# Designing a minibinder against a Rhizobium DUF982 protein

Burying a nonpolar side chain can favor binding, but pulling a charge out of water is costly unless it finds a partner. This site posed both problems, since its helices and adjoining loops placed nonpolar groups among acidic and basic ones. The target was a DUF982 domain-containing protein from an unclassified Rhizobium, possibly just one domain of it, and the binder was a helical protein of 85 residues. All structures and outcomes here were computed, and none was measured.

Target sequence: MTIEPSRPLVPQWAAPISVRIGNGHSELIHGPDEALYYFRHRWPLTDSLALDTARRRCLEARGFDIPCETAKDAVIAAAIEAKILA

Starting binder: QSIAQSIISYVNSMSRSTRRIIFNIALDQIVRENGPEGEELAKKLKEKAKENIVEAIYEVLSSLSRKTKRSLLRLAKSLLALENQ

Computed backbone of the complex, before any changes:
């Protein structure tokens, strides 16, 4: 048995979500934890039911309470509404 | 035409997967708006969606606030616009 630093297991999506925010290149969001960073710091449309739903589902997926692919659908819907899905 | 009817107009032009996305978001909001009784209603509507998701969406909308319906209308427009590209 090897002893290594323990890292939290974070779920990731099989295929990441590609977004473009502003005039830059597209960026990849690989899972619920990264999505939560984007919601907090980068998301252009904040008054959005789809974003509120996506945030809740990403929190649940990070905690393994739901499948992370279920959270992915909500993030995609929020990205479409925010017009950043690339 | 009511907000609910406007949403259904967009939903009728969507793919099955896109309808599921709207249904799931709306269903989640029923639970939040209606407390413990919302969970029972959500369970019932989830079963109805297996038979007819458009009718289930319409019924979900009847249990949601006007503000929530307006948010769903904006989402429906955005989802359909992308699907048609």
């Amino acid at each position: 048995m090897t002893i290594e630093p323990s890292r939290p297991l974070v779920p990731q999506w099989a295929a990441p979500i590609s977004v473009r925010i502003g005039n830059g290149h597209s960026e990849l969001i690989h899972g619920p934890d990264e999505a939560l960073y984007y919601f907090r710091h980068r998301w252009p449309l904040t008054d959005s039911l789809a974003l509120d739903t996506a945030r809740r589902r990403c929190l649940e997926a990070r905690g393994f309470d739901i499948p992370c692919e279920t959270a992915k659908d909500a993030v995609i819907a929020a990205a479409i509404e925010a017009k950043i899905l690339a | 035409q009511s907000i609910a009817q406007s949403i259904i107009s967009y939903v009728n032009s969507m793919s099955r997967s896109t309808r599921r996305i709207i249904f799931n978001i709306a269903l989640d909001q029923i639970v939040r708006e209606n407390g413990p009784e919302g969970e029972e209603l959500a369970k019932k509507l989830k079963e109805k969606a297996k038979e007819n998701i458009v009718e289930a969406i319409y019924e979900v909308l009847s249990s949601l606030s006007r503000k929530t319906k307006r948010s769903l209308l904006r989402l429906a427009k955005s989802l359909l616009a992308l699907e048609n590209q």

The starting binder faced the target with helices 2 and 5. Each variant was built on the best design so far, the incumbent, and compared with it. Edited residues always belong to the binder, and the partners they touch belong to the target.

## I25A, Q29S and R32E

On helix 2, Ile25 lay against target Leu49, Ala50 and Thr53, Gln29 touched Leu49, and Arg32 rested on Arg56 despite their like charges. Predicted binding was greatly diminished by I25A, Q29S and R32E. No reliable pose emerged. Shortening two side chains around target Leu49 may have cost more than the charge reversal could repay.

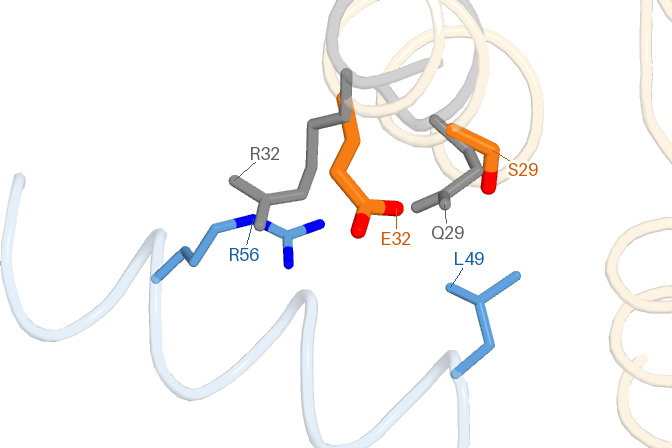
R32E and Q29S overlaid on the incumbent's pose near target Leu49 and Arg56, with old side chains gray, new ones orange and target residues blue. Here and below, any dashes link polar atoms that lie close in one sampled model; the text goes by what most predictions agree on, which may be fewer bonds.

## I21H, Q29E and R74M

Ile21 grazed target Ala77 and Gln29 touched Leu49, while Arg74, on helix 5, hydrogen-bonded to the Asp47 backbone and formed a salt bridge with Glu81. With these three edits, the binder was expected to bind far less avidly. Its placement was uncertain, but methionine could have supplied neither of arginine's polar interactions.

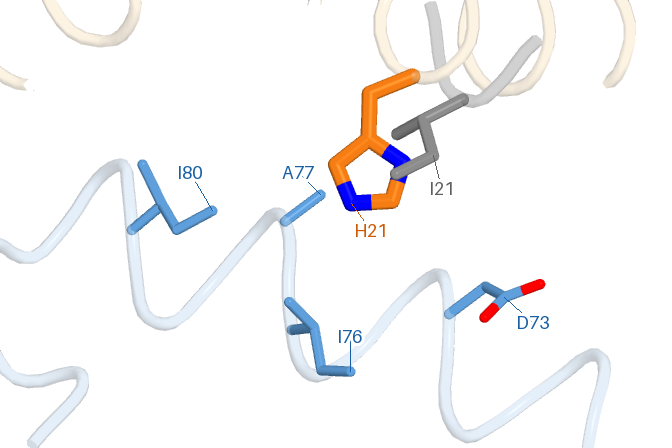
I21H beside target Asp73, Ile76, Ala77 and Ile80.

## I21R, L72W and R74H

Ile21 brushed target Ala77, Leu72 packed against Leu49, and Arg74 linked Asp47 and Glu81. In simulations, this variant bound much less favorably than the incumbent. The complex could not be modelled with confidence. Histidine, shorter and mostly neutral, was probably a poor substitute for arginine, and tryptophan may have crowded target Leu49.

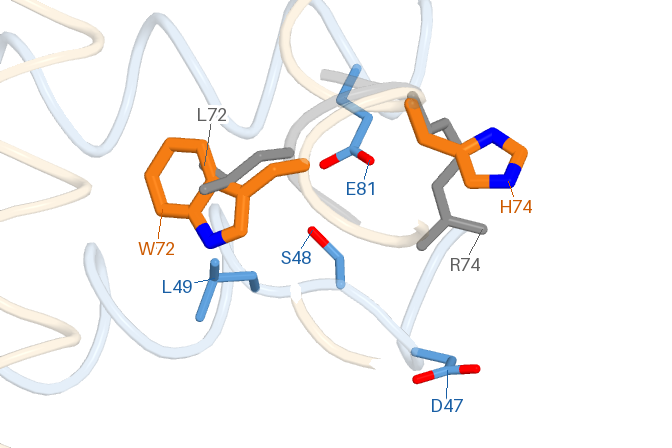
R74H and L72W overlaid on the incumbent's pose near target Asp47, Ser48, Leu49 and Glu81.

## I25F and L72Y

Ile25 and Leu72 met target Leu49 from different helices, with Ile25 also reaching Ala50 and Thr53. Modelled binding fell sharply when both became aromatic. No dependable arrangement was found, perhaps because the rings needed more room than this region offered.

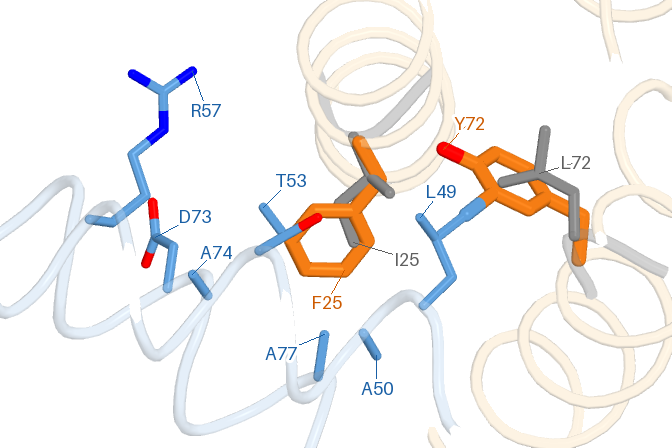
I25F and L72Y among target residues including Leu49, Ala50, Thr53 and Ala77.

## I25V, S62K and L82Y

Ile25 covered target Leu49, Ala50 and Thr53, Ser62 on helix 4 had no lasting partner, and Leu82 on helix 5 touched Ile80. With these edits, the binder was predicted to bind far more avidly, and all three were carried forward.

Val25 kept target Leu49 and Thr53, Tyr82 reached Leu85 as well as Ile80, and Lys62 made no steady contact. Binder Asp28 gained a hydrogen bond to Thr53, while binder Leu75 lost Ala77. Valine may have eased the central fit as tyrosine covered more nonpolar surface, but neither edit was tested alone.

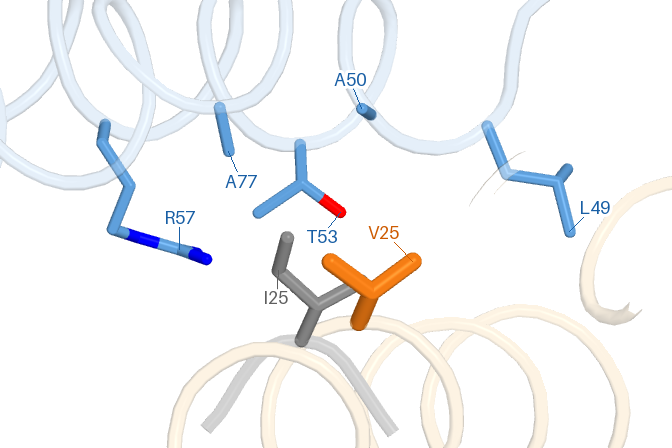
I25V near target Leu49, Ala50, Thr53, Arg57 and Ala77.

## Q29F and R32Q

In the new incumbent, Gln29 touched target Leu49, and Arg32 paired with Asp52 while lying near Arg56. The simulated Q29F, R32Q variant bound much less favorably. Phe29 still met Leu49, and Gln32 leaned on Arg56 without the salt bridge. Removing a repulsion had also removed an attraction, which may explain part of the loss.

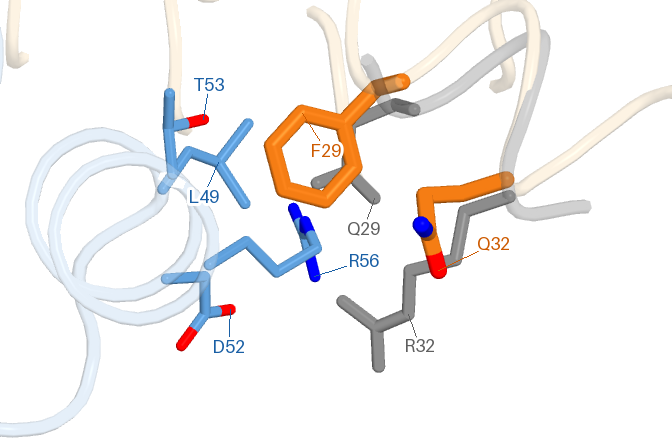
Q29F and R32Q beside target Leu49, Asp52, Thr53 and Arg56.

## Q29M and R74Q

Gln29 rested on target Leu49, and Arg74 paired with Glu81. Computed binding was greatly weakened by this pair of edits. Met29 retained Leu49, but Gln74 had no steady partner, and binder Ser78 also left Glu81. New packing by binder Ile21 and Asp28 apparently could not offset the loosening of helix 5.

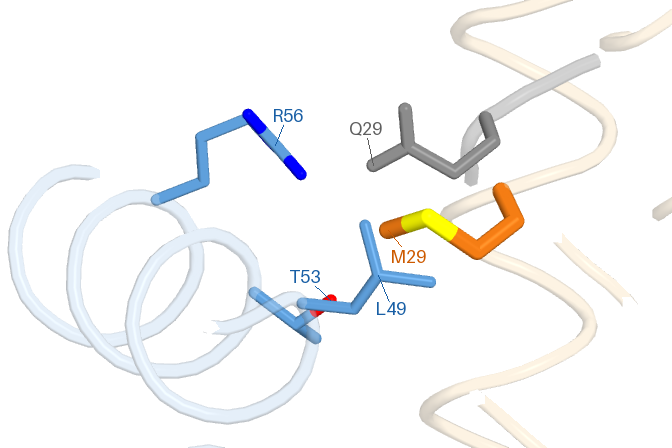
Q29M near target Leu49, Thr53 and Arg56.

## L72R and Y82H

Leu72 covered target Leu49, while Tyr82 covered Ile80 and Leu85. With L72R and Y82H, the binder was expected to hold the target far less tightly. It had no trustworthy pose. Both edits put more polar groups against nonpolar partners, a plausible source of the penalty.

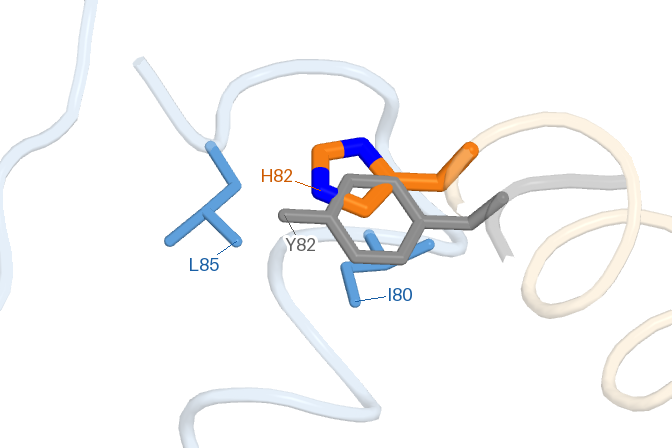
Y82H beside target Ile80 and Leu85.

## Q29V and L75N

Gln29 contacted target Leu49, and Leu75 on helix 5 lay against Ala50 and Glu81. In simulations, this variant bound far less favorably than the incumbent. Val29 preserved its contact, whereas Asn75 kept only Glu81. Lost packing on target Ala50 might have contributed, though the contacts alone did not settle the cause.

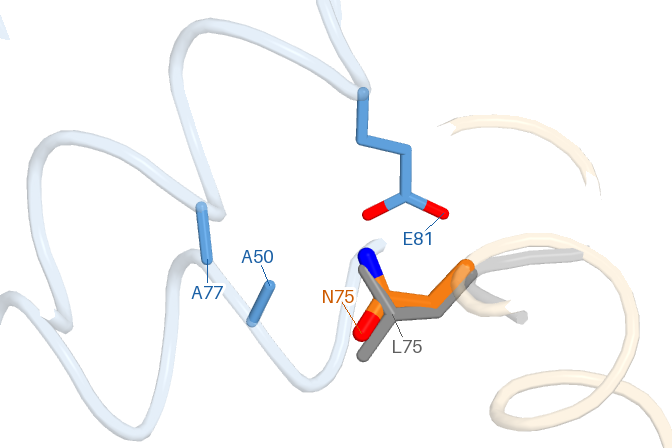
L75N near target Ala50, Ala77 and Glu81.

## D28E, S71E and L79F

Asp28 on helix 2 hydrogen-bonded to target Thr53 and paired with Arg56 and Arg57. On helix 5, Ser71 touched Leu49, and Leu79 touched Ala77 and Ile80. Predicted binding was much reduced by the three edits.

Glu28 kept the Arg56 bridge but lost Arg57 and the hydrogen bond, while Glu71 and Phe79 retained their partners. Binder Arg20 and Ile21 gained contacts around target Asp73, but binder Arg74 and Ser78 lost Glu81. The larger side chains may have shifted the binder on the site.

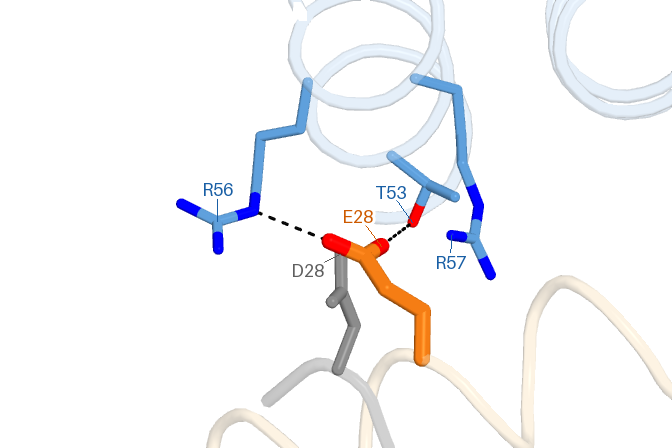
D28E beside target Thr53, Arg56 and Arg57.

## D28N, T68V and L75T

Asp28 engaged target Thr53, Arg56 and Arg57, Thr68 on helix 5 skimmed Leu49, and Leu75 met Ala50 and Glu81. With these edits, the binder was predicted to bind about as before, and the incumbent was retained.

Asn28 hydrogen-bonded to Thr53 and Arg56, Val68 still only skimmed Leu49, and Thr75 lost Ala50 but hydrogen-bonded to Glu81. New hydrogen bonds seemingly made up for lost salt bridges and packing, so a charge at position 28 was not indispensable in this combination.

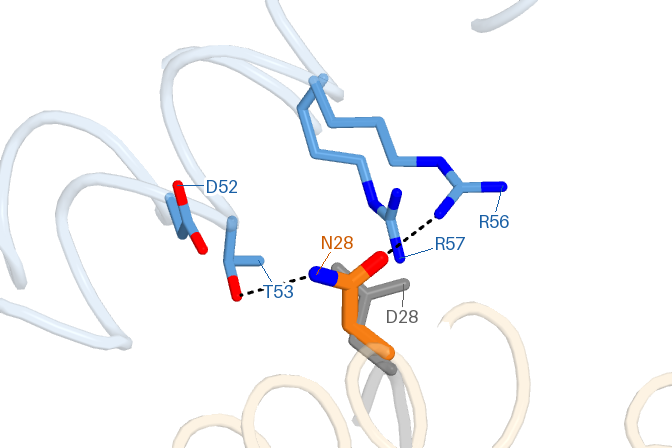
D28N near target Asp52, Thr53, Arg56 and Arg57.

## Q29I, L72H and Y82K

Gln29 and Leu72 both touched target Leu49, and Tyr82 spanned Ile80 and Leu85. The modelled variant bound much less favorably than the incumbent. Ile29 stayed on Leu49, but His72 hardly reached it and Lys82 lost Leu85. Thinner coverage of both nonpolar patches was a likely cause.

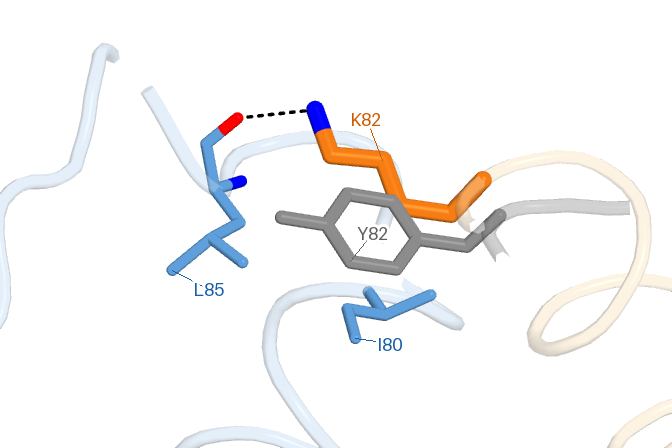
Y82K beside target Ile80 and Leu85.

## Q29L and Y82V

Gln29 lay on target Leu49, and Tyr82 on Ile80 and Leu85. Computed binding dropped steeply with Q29L and Y82V. No convincing pose was obtained. Valine probably lacked the reach of tyrosine, although the leucine could also have been responsible.

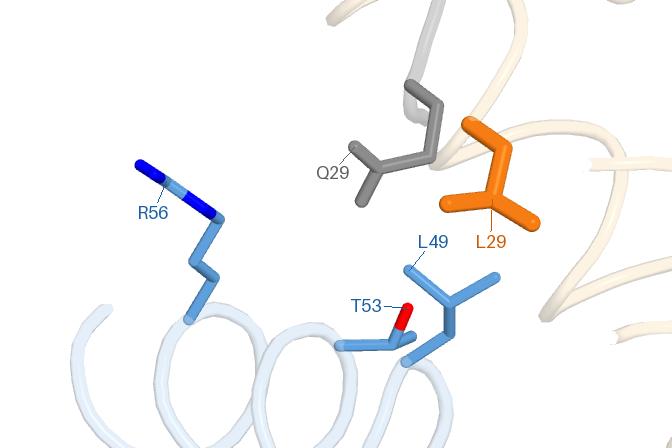
Q29L near target Leu49, Thr53 and Arg56.

## V25S, D28P and Y82R

Val25 packed against target Leu49 and Thr53, Asp28 bonded to Thr53 and both nearby arginines, and Tyr82 covered Ile80 and Leu85. With these edits, the binder was expected to bind far less avidly. Its position was unresolved. Proline, lacking a backbone amide hydrogen, may have distorted helix 2, while the other edits made nonpolar contacts more polar.

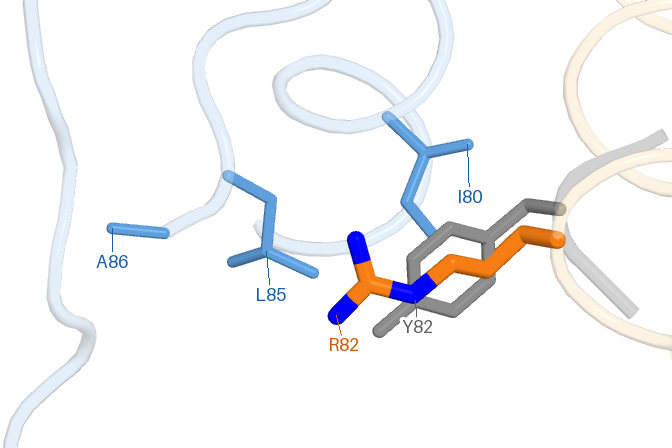
Y82R beside target Ile80, Leu85 and Ala86.

## R32F, L75A and Y82W

Arg32 paired with target Asp52 near Arg56, Leu75 touched Ala50 and Glu81, and Tyr82 touched Ile80 and Leu85. In simulations, this variant bound much less favorably. Trp82 kept both partners, but Phe32 lay on Arg56 with no salt bridge, and Ala75 scarcely reached Glu81. Binder Thr68 replaced Ser71 against Leu49. The losses at positions 32 and 75 offered the readiest explanation, without clearing tryptophan.

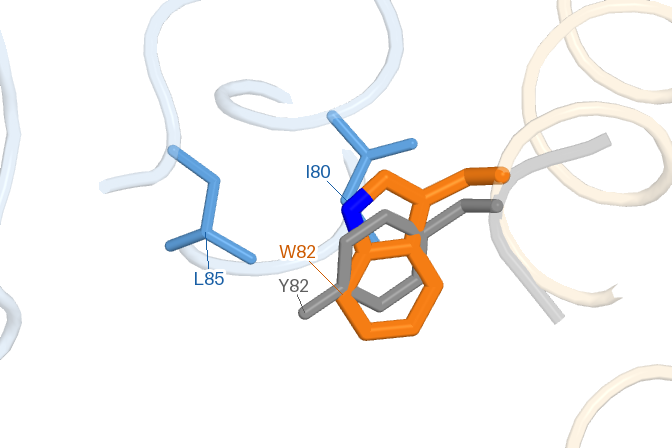
Y82W beside target Ile80 and Leu85.

## S17K and S78A

Ser17 on helix 2 had no stable partner, and Ser78 on helix 5 lay against target Glu81. Predicted binding was clearly enhanced by S17K and S78A, and both were carried forward.

Lys17 formed a salt bridge with target Asp73, and Ala78 maintained the Glu81 contact. Lysine may have added an anchor at the rim, while alanine, which favors helices more than serine does, may have steadied helix 5. Their shares could not be separated.

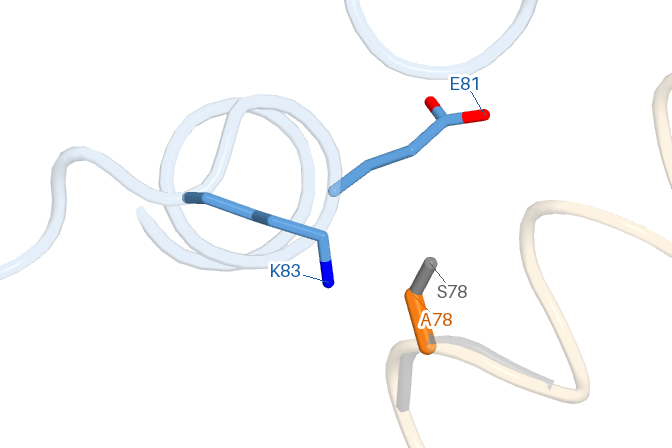
S78A near target Glu81 and Lys83.

## D28A, R74K and L75Q

In this incumbent, Asp28 engaged target Thr53 and Arg57, Arg74 bound the Asp47 backbone and Glu81, and Leu75 met Ala50 and Glu81. With these edits, the binder was predicted to bind far more weakly. No pose was credible. Alanine could not replace aspartate's polar bonds, and lysine, though positive, may not have reached both of arginine's partners.

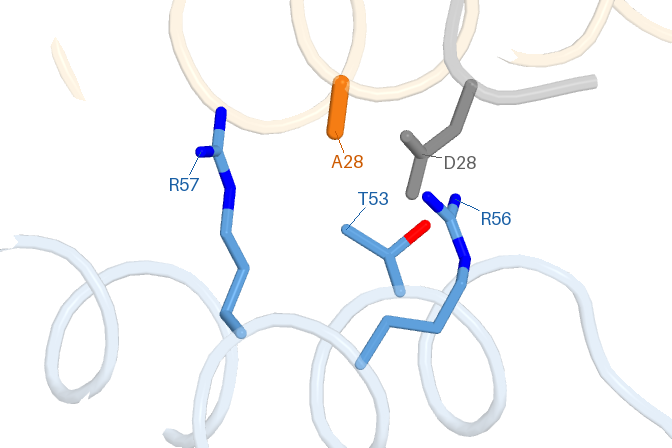
D28A beside target Thr53, Arg56 and Arg57.

## L72F and R74S

Leu72 rested on target Leu49, and Arg74 joined Asp47 to Glu81. The simulated variant bound much less favorably than the incumbent. Phe72 retained Leu49, but Ser74 made no lasting contact. Binder Ala78 also lost Glu81, while binder Ile21 gained Asp73. The pattern resembled that seen with R74Q, suggesting that arginine helped seat helix 5.

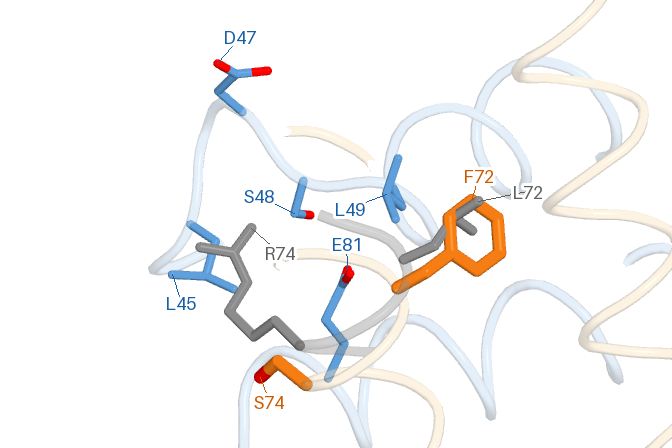
R74S and L72F near target Leu45, Asp47, Ser48, Leu49 and Glu81.

## V25A, R32K and L72I

Val25 now touched target Leu49, Ala50 and Thr53, Arg32 lay against Arg56, and Leu72 met Leu49. Modelled binding was greatly diminished by these edits. Lys32 paired with Asp52 and Ile72 kept Leu49, but Ala25 merely brushed Thr53. The salt bridge probably could not compensate for the lost central packing.

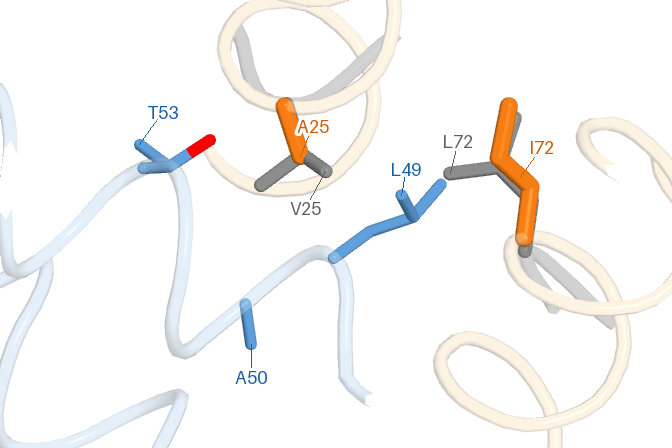
V25A and L72I near target Leu49, Ala50 and Thr53.

## What the target wanted from a binder

The overall best design carried S17K, I25V, S62K, S78A and L82Y. It had a confidently modelled interface and was predicted to bind far better than the starting binder.

Final binder: QSIAQSIISYVNSMSRKTRRIIFNVALDQIVRENGPEGEELAKKLKEKAKENIVEAIYEVLKSLSRKTKRSLLRLAKALLAYENQ

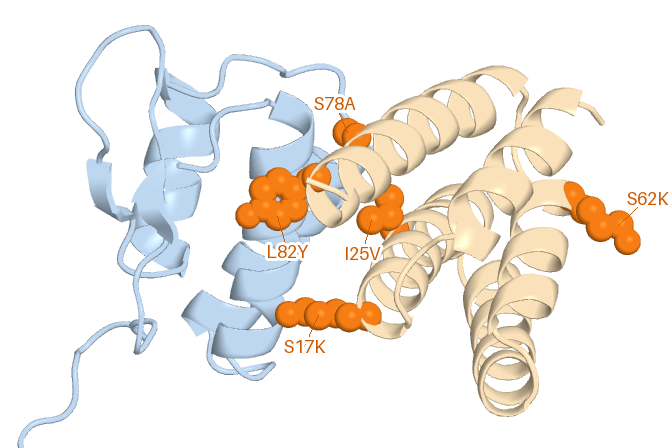
The final complex, with the target pale blue, the binder pale orange and side chains that differ from the start as orange spheres.

Because edits always came in groups, each positional preference remained an inference. The predictions favored a closely fitted cluster around target Leu49, made of binder Val25, Gln29, Ser71 and Leu72. Position 25 seemed to need a medium, branched nonpolar side chain, and every variant replacing Gln29 or Leu72 fared much worse. Further along helix 5, Leu79 covered target Ala77 and Ile80, and the best design placed a tyrosine at 82 across Ile80 and Leu85.

Around this packing, the predictions favored matched polar groups: binder Arg74 for target Glu81 and the Asp47 backbone, Lys17 for target Asp73, and a short hydrogen-bonding residue at 28 for target Thr53 and the nearby arginines. Against target Glu81, they favored a small alanine at 78 and leucine at 75, with threonine tolerated there alongside D28N and T68V. Binder Arg32 survived despite its proximity to target Arg56.

The predictions argued against cavities or large rings at 25, polar or aromatic replacements at 72, short or charged side chains at 82, proline within helix 2, and any of the tested substitutes for Arg74.